Researcher: The target is a DUF982 domain-containing protein from the Rhizobium/Agrobacterium group.

Target sequence: MQRLGVMDWHRSEDFAPLMLVMSGKEEHRLVTSLREIAEALIVAWPTDDGEEYMAAVKICLDAIYGNIPAKAARAALIRAAEEAGIPVITVVH

Starting nanobody sequence: QLQLVESGGGLVQAGGSMRLSCAASGTGGILGMGWHRQAPGKQRELVARIARGLAIYDDSVKGRFTISRDNTKNTVYLQMNSLKVEDTAVYYCAALELSDDPDKDFYTYWGQGTQVTVSS

Backbone model:
């Protein structure tokens, strides 16, 4: 049995926090990193369509693989949330 | 730990078609899967990714290759049509997983690769 291929790991940089007010029981998601962006967009998103949503998934993946900065994924998340009618609260320092 | 097993590669004439498969085994939530390729003397490059049913393609394969995923089998496929000699490469399956290690956010897993050779 041949060994598994190379396992890569990534450490995302924190960025200015934001909060998504998910629907239903007022589920709030604090997003401070690329990990949490991926959880929101790929695991927990309420829809599977929308031009901004599809762009945000692509941008998120590109950021995970190190091709673009994590802040681009943050901006894309905000646009996808606006498209889906998900309120976004920017946490001020 | 996730393991990826590719199959379906081989020799094909230019203009032909080939389908690659990659089965993922193990525990854990897979965010997405995809295919990369590496030709001799070149860097590994993205071919296609799929996440939440969204398929993303490199411009060089758009319209010729189709990625799909069977979630019930944790298997991803790459249908390659209108193959060109330039498509000759080792094709690697890749999977992206959220890490629960405190020092890492993600793991990327790679298969061992399968050779695709397109002859003129």
């Amino acid at each position: 049995m041949q060994r598994l291929g190379v396992m890569d790991w990534h450490r995302s940089e924190d960025f200015a926090p934001l909060m998504l007010v998910m629907s239903g029981k007022e589920e709030h998601r604090l997003v401070t990193s690329l990990r949490e962006i991926a959880e929101a967009l790929i695991v927990a998103w309420p829809t599977d369509d929308g031009e901004e949503y599809m762009a945000a998934v692509k941008i998120c993946l590109d950021a995970i693989y190190g091709n673009i900065p994590a802040k681009a994924a943050r901006a894309a998340l905000i646009r996808a949330a606006e498209e889906a009618g998900i309120p976004v609260i920017t946490v001020v320092h | 730990q996730l393991q990826l097993v590719e199959s379906g590669g081989g020799l094909v004439q230019a203009g032909g078609s080939m389908r690659l498969s990659c089965a993922a085994s193990g525990t854990g939530g897979i965010l997405g899967m995809g295919w990369h390729r590496q030709a001799p003397g070149k860097q590994r490059e993205l071919v296609a990714r799929i996440a939440r049913g969204l398929a993303i393609y490199d411009d060089s394969v758009k319209g010729r290759f189709t990625i799909s995923r069977d979630n019930t089998k944790n298997t991803v496929y790459l249908q390659m049509n209108s193959l060109k000699v330039e498509d000759t490469a080792v094709y690697y399956c890749a999977a992206l997983e959220l890490s629960d290690d405190p020092d890492k956010d993600f793991y990327t897993y790679w298969g061992q690769g399968t050779q695709v050779t397109v002859s003129s």

All structures and outcomes here come from computation, not from experiment.

The first trial is p.Leu31Asp in the binder's CDR1, where leucine rests against target Ile42. How does it compare with the starting design?

Modeller: It probably underperforms, so the start remains the parent, the design that new swaps are made on. Aspartate only grazes Ile42, and among other shifts, binder Arg49 loses its salt bridge to target Asp62. The likely cost is putting a charge against a hydrophobic patch that leucine covers well.

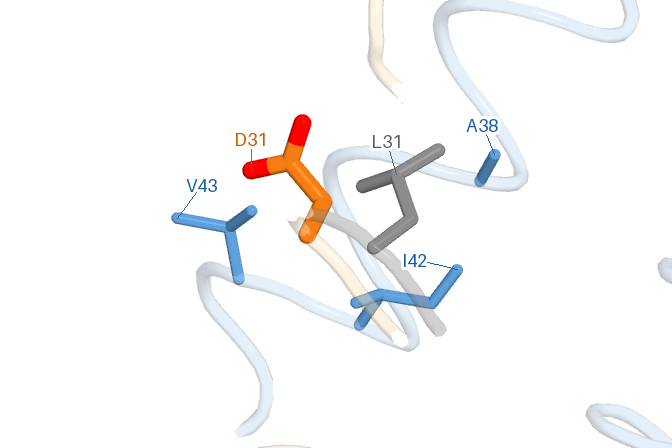
The p.Leu31Asp swap, with the old side chain gray, the new one orange, and target Ala38, Ile42 and Val43 blue. Dashes in these pictures mark polar contacts in a single prediction; only those that persist from model to model count as bonds in the text.

Researcher: In CDR2, Gly53 has no steady contact with the target. Is p.Gly53Lys favourable or unfavourable for binding?

Modeller: Favourable, by prediction, and this variant becomes the parent. Lysine lies against target Asp48. It probably helps by reaching a loop residue that glycine cannot, with a polar tip suited to an acidic neighbour, although no salt bridge appears.

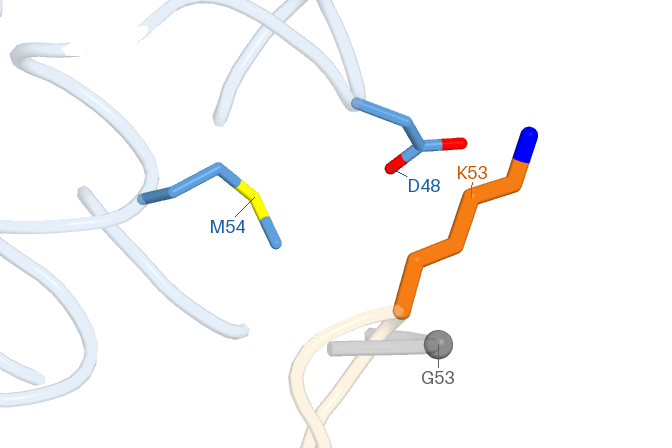
The p.Gly53Lys swap with target Asp48 and Met54.

Researcher: Next, p.Leu96Phe and p.Ser99Pro come together in CDR3. Leu96 touches target Ile64 and Tyr65, and the Ser99 backbone hydrogen-bonds to target Arg35. Is the pair bad news for binding?

Modeller: Yes, predicted binding suffers badly, and neither is kept. Phenylalanine retains leucine's partners and adds target Ile42 and Leu61. Proline keeps the bond to Arg35, while binder Asp105 loses its own. The ring may crowd the interface or proline may strain the loop, but this trial cannot separate the two.

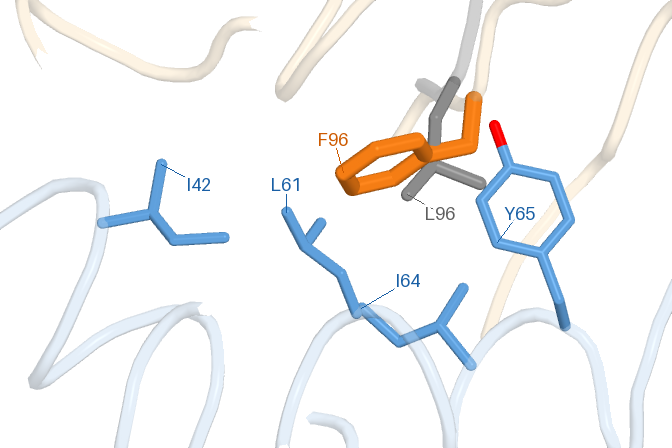
The p.Leu96Phe swap with target Ile42, Leu61, Ile64 and Tyr65.

Researcher: The parent's Lys53 sits against target Asp48. True or false: p.Lys53Glu would boost affinity.

Modeller: False; predicted affinity goes down, so lysine stays. Glutamate still touches Asp48, which brings two negative charges together, and repulsion is the likely problem. A new salt bridge elsewhere, from binder Asp105 to target Arg11, apparently does not make up for it.

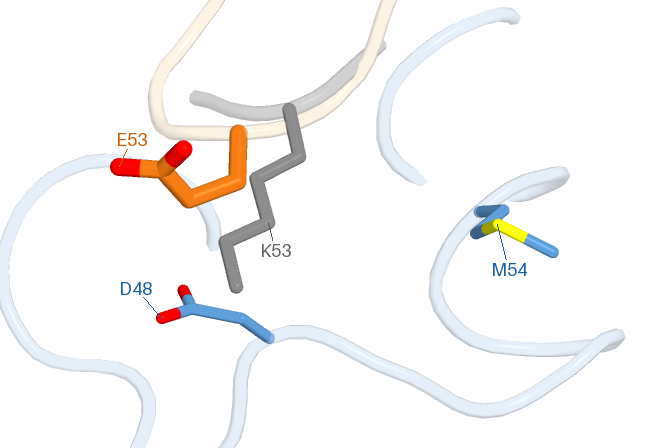
The p.Lys53Glu swap with target Asp48 and Met54.

Researcher: Binder Arg52 forms a salt bridge with target Asp48, leans on target Ile42, and hydrogen-bonds to the target backbone at Ile42 and Thr47. Binder Lys53 also touches Asp48. Should I expect p.Arg52Thr with p.Lys53Gly to leave binding intact, or change it?

Modeller: Expect a change for the worse, so the parent stands. Threonine hydrogen-bonds to target Tyr53 and touches target Val57, while glycine just brushes target Met54. Both contacts with Asp48 are gone, a plausible cause. Returning to glycine already undoes an earlier gain, so the separate cost of losing arginine is unknown.

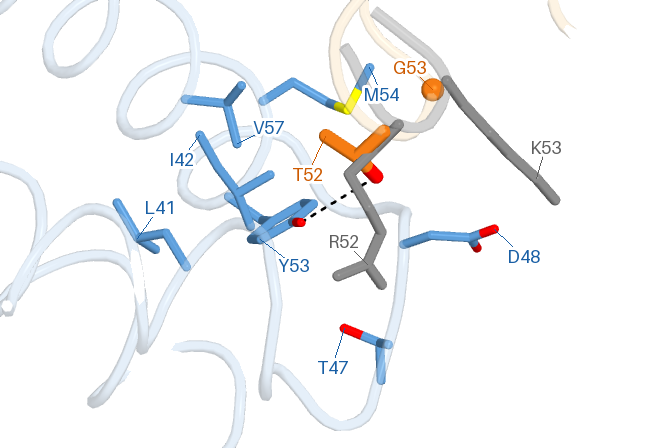
The p.Arg52Thr and p.Lys53Gly swaps with target residues including Ile42, Thr47, Asp48, Tyr53 and Val57.

Researcher: In CDR3, Asp105 hydrogen-bonds to target His10, Ser12 and Arg35, partly through its backbone. Evaluate p.Asp105Gln against the parent.

Modeller: It probably falls short and is dropped. Glutamine lies against target Trp9 and Arg35 and bonds to their backbones, but the links to His10 and Ser12 disappear. The short, charged aspartate seems to fit this target loop better than a longer, neutral amide.

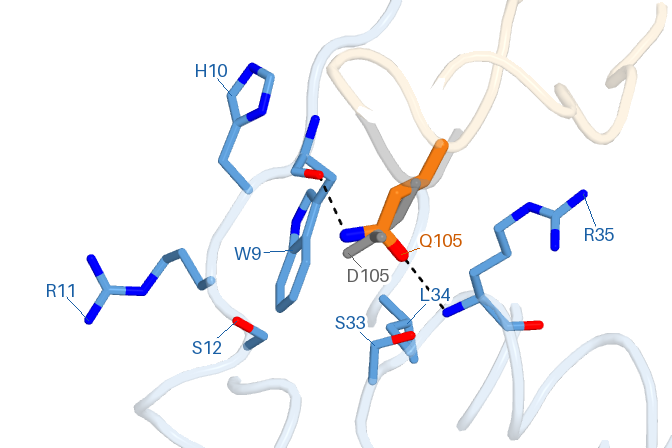
The p.Asp105Gln swap with target residues including Trp9, His10, Ser12 and Arg35.

Researcher: Gly29 in CDR1 makes no lasting target contact. State whether p.Gly29Thr is favourable or unfavourable.

Modeller: It is predicted to be favourable, and Thr29 joins Lys53 in the parent. Threonine makes only glancing contact with target Val43, which explains little by itself. It may cover a little hydrophobic surface, or steady a loop that glycine leaves flexible.

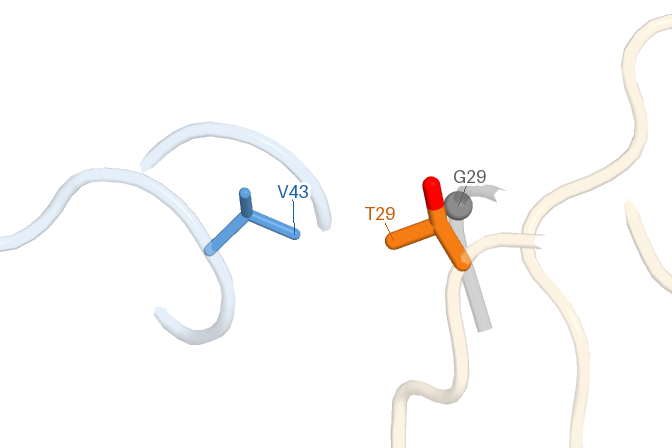
The p.Gly29Thr swap with target Val43.

Researcher: Leu98 in CDR3 lies along a target helix, against Arg35 and Glu39. Is p.Leu98Trp bad news?

Modeller: Yes, modelled binding falls sharply, and leucine stays. Tryptophan reaches target Ala38 and Val43 as well, but binder Arg52 loses its salt bridge to target Asp48 and its bond to the backbone of target Ile42. The bulky ring may shift how the binder sits, so that extra contact here disturbs CDR2.

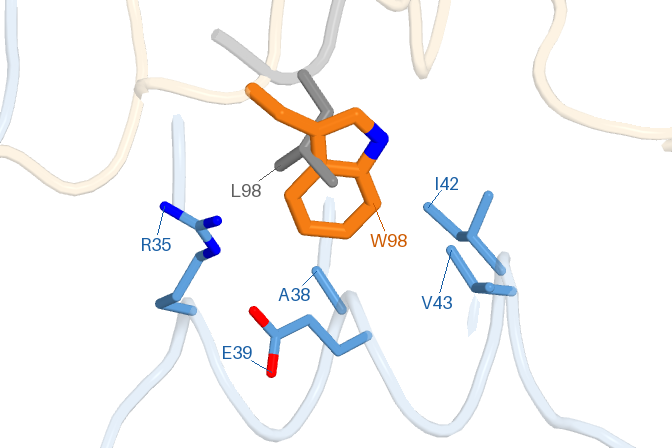
The p.Leu98Trp swap with target Arg35, Ala38, Glu39, Ile42 and Val43.

Researcher: Now p.Leu98Trp comes with p.Asp105Val. In the parent, Leu98 touches target Arg35 and Glu39, and Asp105 contacts target Trp9, His10 and Arg35. True or false: the combination would raise affinity.

Modeller: False; computed affinity drops steeply, and both are discarded. Tryptophan makes the same contacts as before, while valine forms no hydrogen bonds to the target and only skims its His10 and Arg11. Tryptophan alone already gives a large predicted loss, so valine's share is unclear.

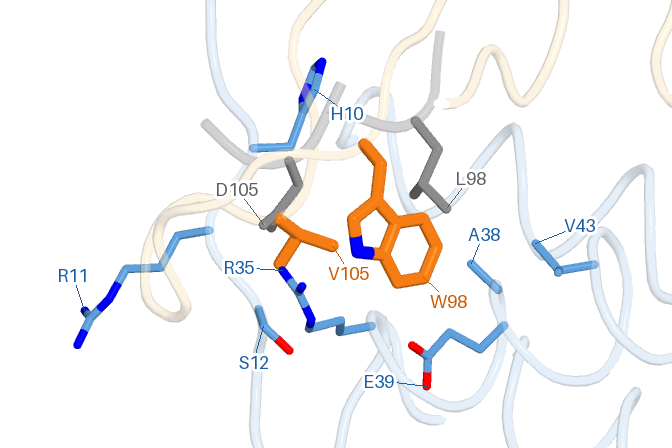
The p.Asp105Val and p.Leu98Trp swaps with target residues including His10, Arg11, Arg35 and Glu39.

Researcher: In CDR2, Ala51 touches target Leu61, and Leu54 covers target Met54, Val57 and Lys58. Would p.Ala51Tyr with p.Leu54Val leave binding intact, or change it?

Modeller: The prediction is a change for the worse, so neither carries forward. Tyrosine keeps Leu61 and hydrogen-bonds to target Tyr65, while valine trades Lys58 for target Tyr53. Binder Arg52 loses its bond to target Ile42, and binder Leu96 parts from Tyr65. Tyrosine may be too large, valine too short, or both.

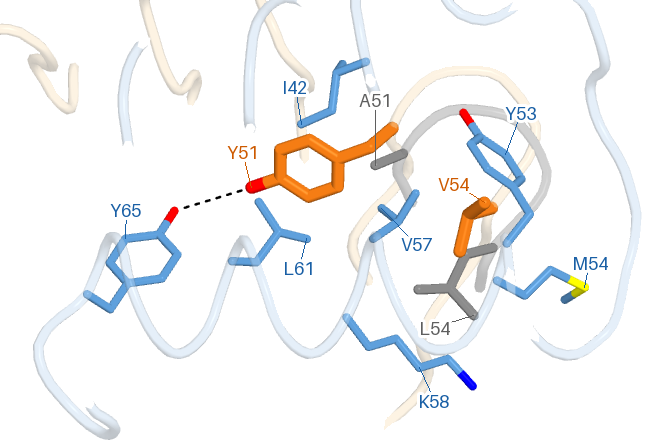
The p.Leu54Val and p.Ala51Tyr swaps with target residues including Met54, Val57, Lys58, Leu61 and Tyr65.

Researcher: Arg49, also in CDR2, rests on target Tyr65. How does p.Arg49Ile compare with the parent?

Modeller: It probably does worse, and arginine is retained. Isoleucine touches target Leu61 instead, and binder Leu96 also loses contact with Tyr65. A short, branched side chain seems unable to reach the tyrosine as arginine does.

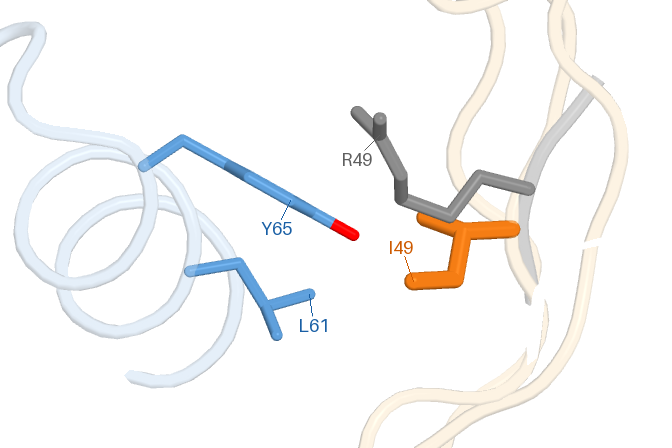
The p.Arg49Ile swap with target Leu61 and Tyr65.

Researcher: The next trial pairs p.Gly32Ala in CDR1 with p.Glu97Thr in CDR3. Neither old residue consistently touches the target. Favourable or unfavourable?

Modeller: Favourable in the predictions, and both enter the parent. Alanine lightly brushes target Leu61, threonine has no steady partner on the target, and binder Arg49 gains a hydrogen bond to target Tyr65. The benefit may come indirectly through loop shape, and neither swap can be credited alone.

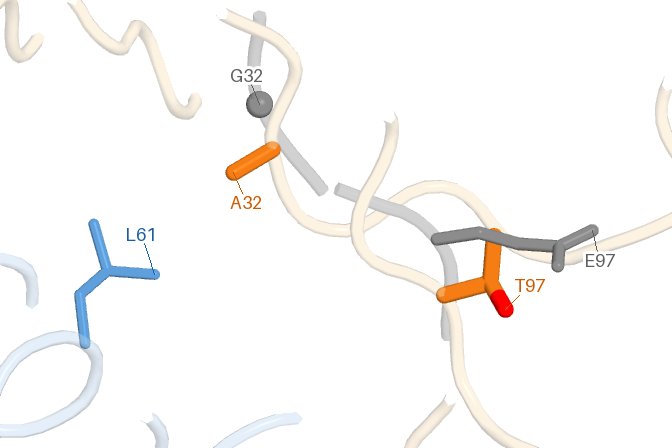
The p.Gly32Ala and p.Glu97Thr swaps with target Leu61.

Researcher: Binder Arg49 now both touches and hydrogen-bonds to target Tyr65, and binder Lys53 still meets target Asp48. Is p.Arg49Lys with p.Lys53Arg bad news?

Modeller: No, predicted binding is about the same, and the parent is unchanged. Lys49 touches Tyr65 without the hydrogen bond, and Arg53 lies against Asp48. Both swaps preserve a long, positive side chain, which probably explains why the pair is tolerated.

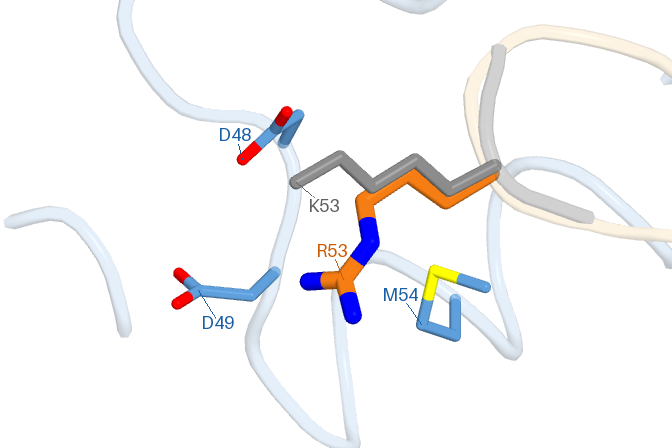
The p.Lys53Arg swap with target Asp48, Asp49 and Met54.

Researcher: Ala55 in CDR2 has no regular partner on the target. True or false: p.Ala55Ile would boost affinity.

Modeller: False; predicted affinity stays level, and alanine remains. Isoleucine finds no steady contact either, so its extra hydrophobic bulk presumably has nothing on the target to cover.

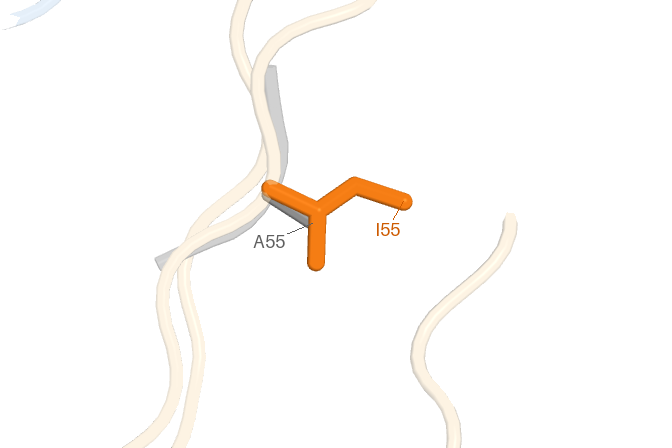
The p.Ala55Ile swap, with no target residue near enough to be drawn.

Researcher: Lys104 in CDR3 only grazes target Asp8, Trp9 and Arg35. Should I expect p.Lys104Phe to leave binding intact, or change it?

Modeller: Expect it to stay intact, with no gain to carry forward. Phenylalanine settles against target Met7. Since such different side chains fare alike, this position probably contributes little.

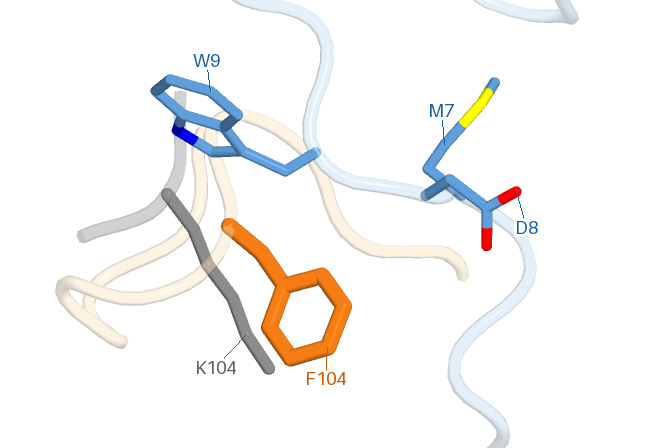
The p.Lys104Phe swap with target Met7, Asp8 and Trp9.

Researcher: Evaluate p.Arg49Trp, which replaces the binder arginine that lies against target Tyr65 and hydrogen-bonds to it.

Modeller: It probably underperforms the parent by a wide margin and is dropped. Tryptophan still touches Tyr65, but the hydrogen bond goes, as does binder Leu96's contact with that tyrosine. The tolerated lysine variant also lacks the bond, so a likelier cause is the rigid bulk or the missing positive charge.

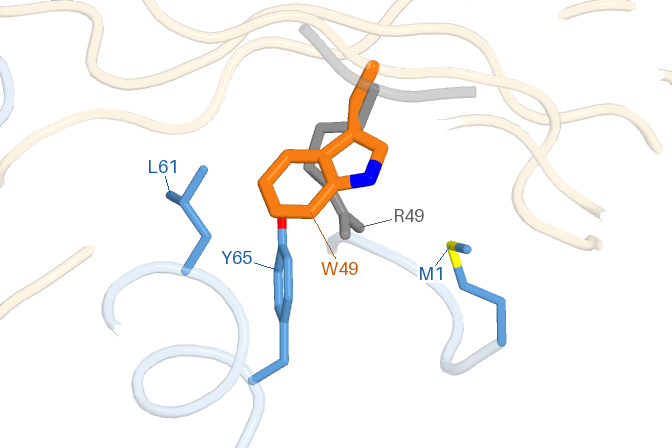
The p.Arg49Trp swap with target Met1, Leu61 and Tyr65.

Researcher: In this parent, Thr108 of CDR3 has no stable target contact. Is p.Thr108Val favourable or unfavourable?

Modeller: Neither; it looks neutral in the predictions, so threonine stays. Valine, similar in shape but nonpolar, rests against target Trp9. That contact apparently adds too little to matter.

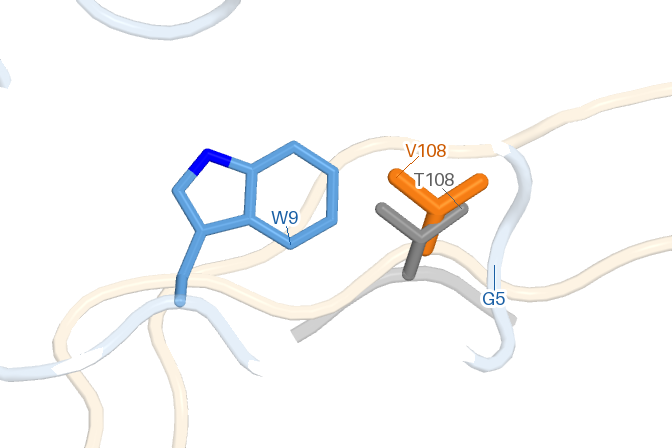
The p.Thr108Val swap with target Gly5 and Trp9.

Researcher: Back to binder Lys53, beside target Asp48. Is p.Lys53Asn bad news for binding?

Modeller: No, the predicted effect is neutral, and the parent keeps lysine. Asparagine hydrogen-bonds to the backbone of Asp48. A positive charge therefore seems optional here. Taken with glycine, glutamate and arginine, this suggests the position needs a side chain that reaches Asp48 without repelling it.

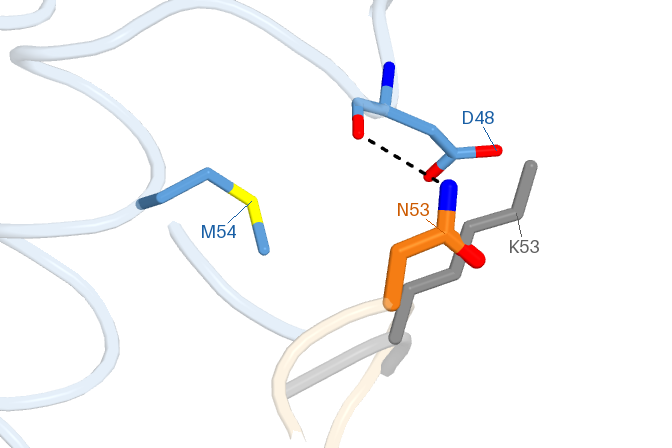
The p.Lys53Asn swap with target Asp48 and Met54.

Researcher: Ser99 in CDR3 bonds through its backbone to target Arg35. True or false: p.Ser99Tyr would raise affinity.

Modeller: False; computed affinity holds level, and serine is kept. Tyrosine makes the same backbone bond and adds no contact, which is probably why the side chain matters so little.

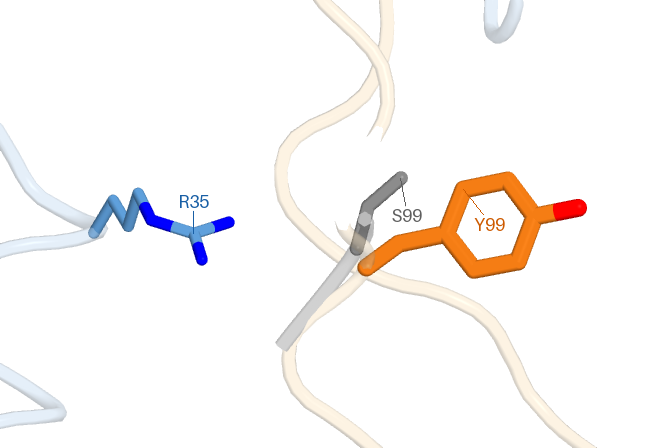
The p.Ser99Tyr swap with target Arg35.

Researcher: Which design ranks best overall?

Modeller: The one carrying p.Gly29Thr, p.Gly32Ala, p.Gly53Lys and p.Glu97Thr. It is predicted to bind far better than the start, and its interface is modelled with confidence.

Final sequence: QLQLVESGGGLVQAGGSMRLSCAASGTGTILAMGWHRQAPGKQRELVARIARKLAIYDDSVKGRFTISRDNTKNTVYLQMNSLKVEDTAVYYCAALTLSDDPDKDFYTYWGQGTQVTVSS

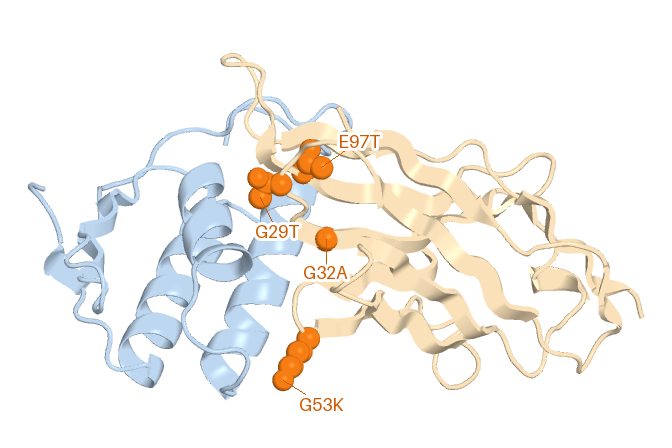
The whole final complex, with the target pale blue, the binder pale orange, and side chains that differ from the start as orange spheres.

Researcher: What does this target want from a binder?

Modeller: The predictions favour moderately sized hydrophobic side chains against its helices. Binder Leu31 covers target Ala38 and Ile42, Leu54 covers target Met54, Val57 and Lys58, Leu96 meets target Ile64 and Tyr65, and Leu98 lies along target Arg35 and Glu39. Binder Phe106 sits against target Leu34, Arg35, Ala38 and Ile64, though no trial varies it.

Around these, they favour polar contacts. Binder Arg52 pairs with target Asp48 and bonds to nearby target backbone, with lysine or asparagine beside it at binder position 53. Binder Asp105 links to target Ser12 and Arg35, and binder position 49 does best with a long, positive side chain against target Tyr65. They also favour binder Thr29 next to target Val43, and binder Ala32 and Thr97 as a pair.

In the binder, they argue against acidic residues at 31 or 53, tryptophan at 49 or 98, isoleucine at 49 and glutamine at 105. The single swaps tried at 55, 99, 104 and 108 make little difference. Extra contact alone is a poor guide, since a large ring can touch more of this target and still weaken predicted binding.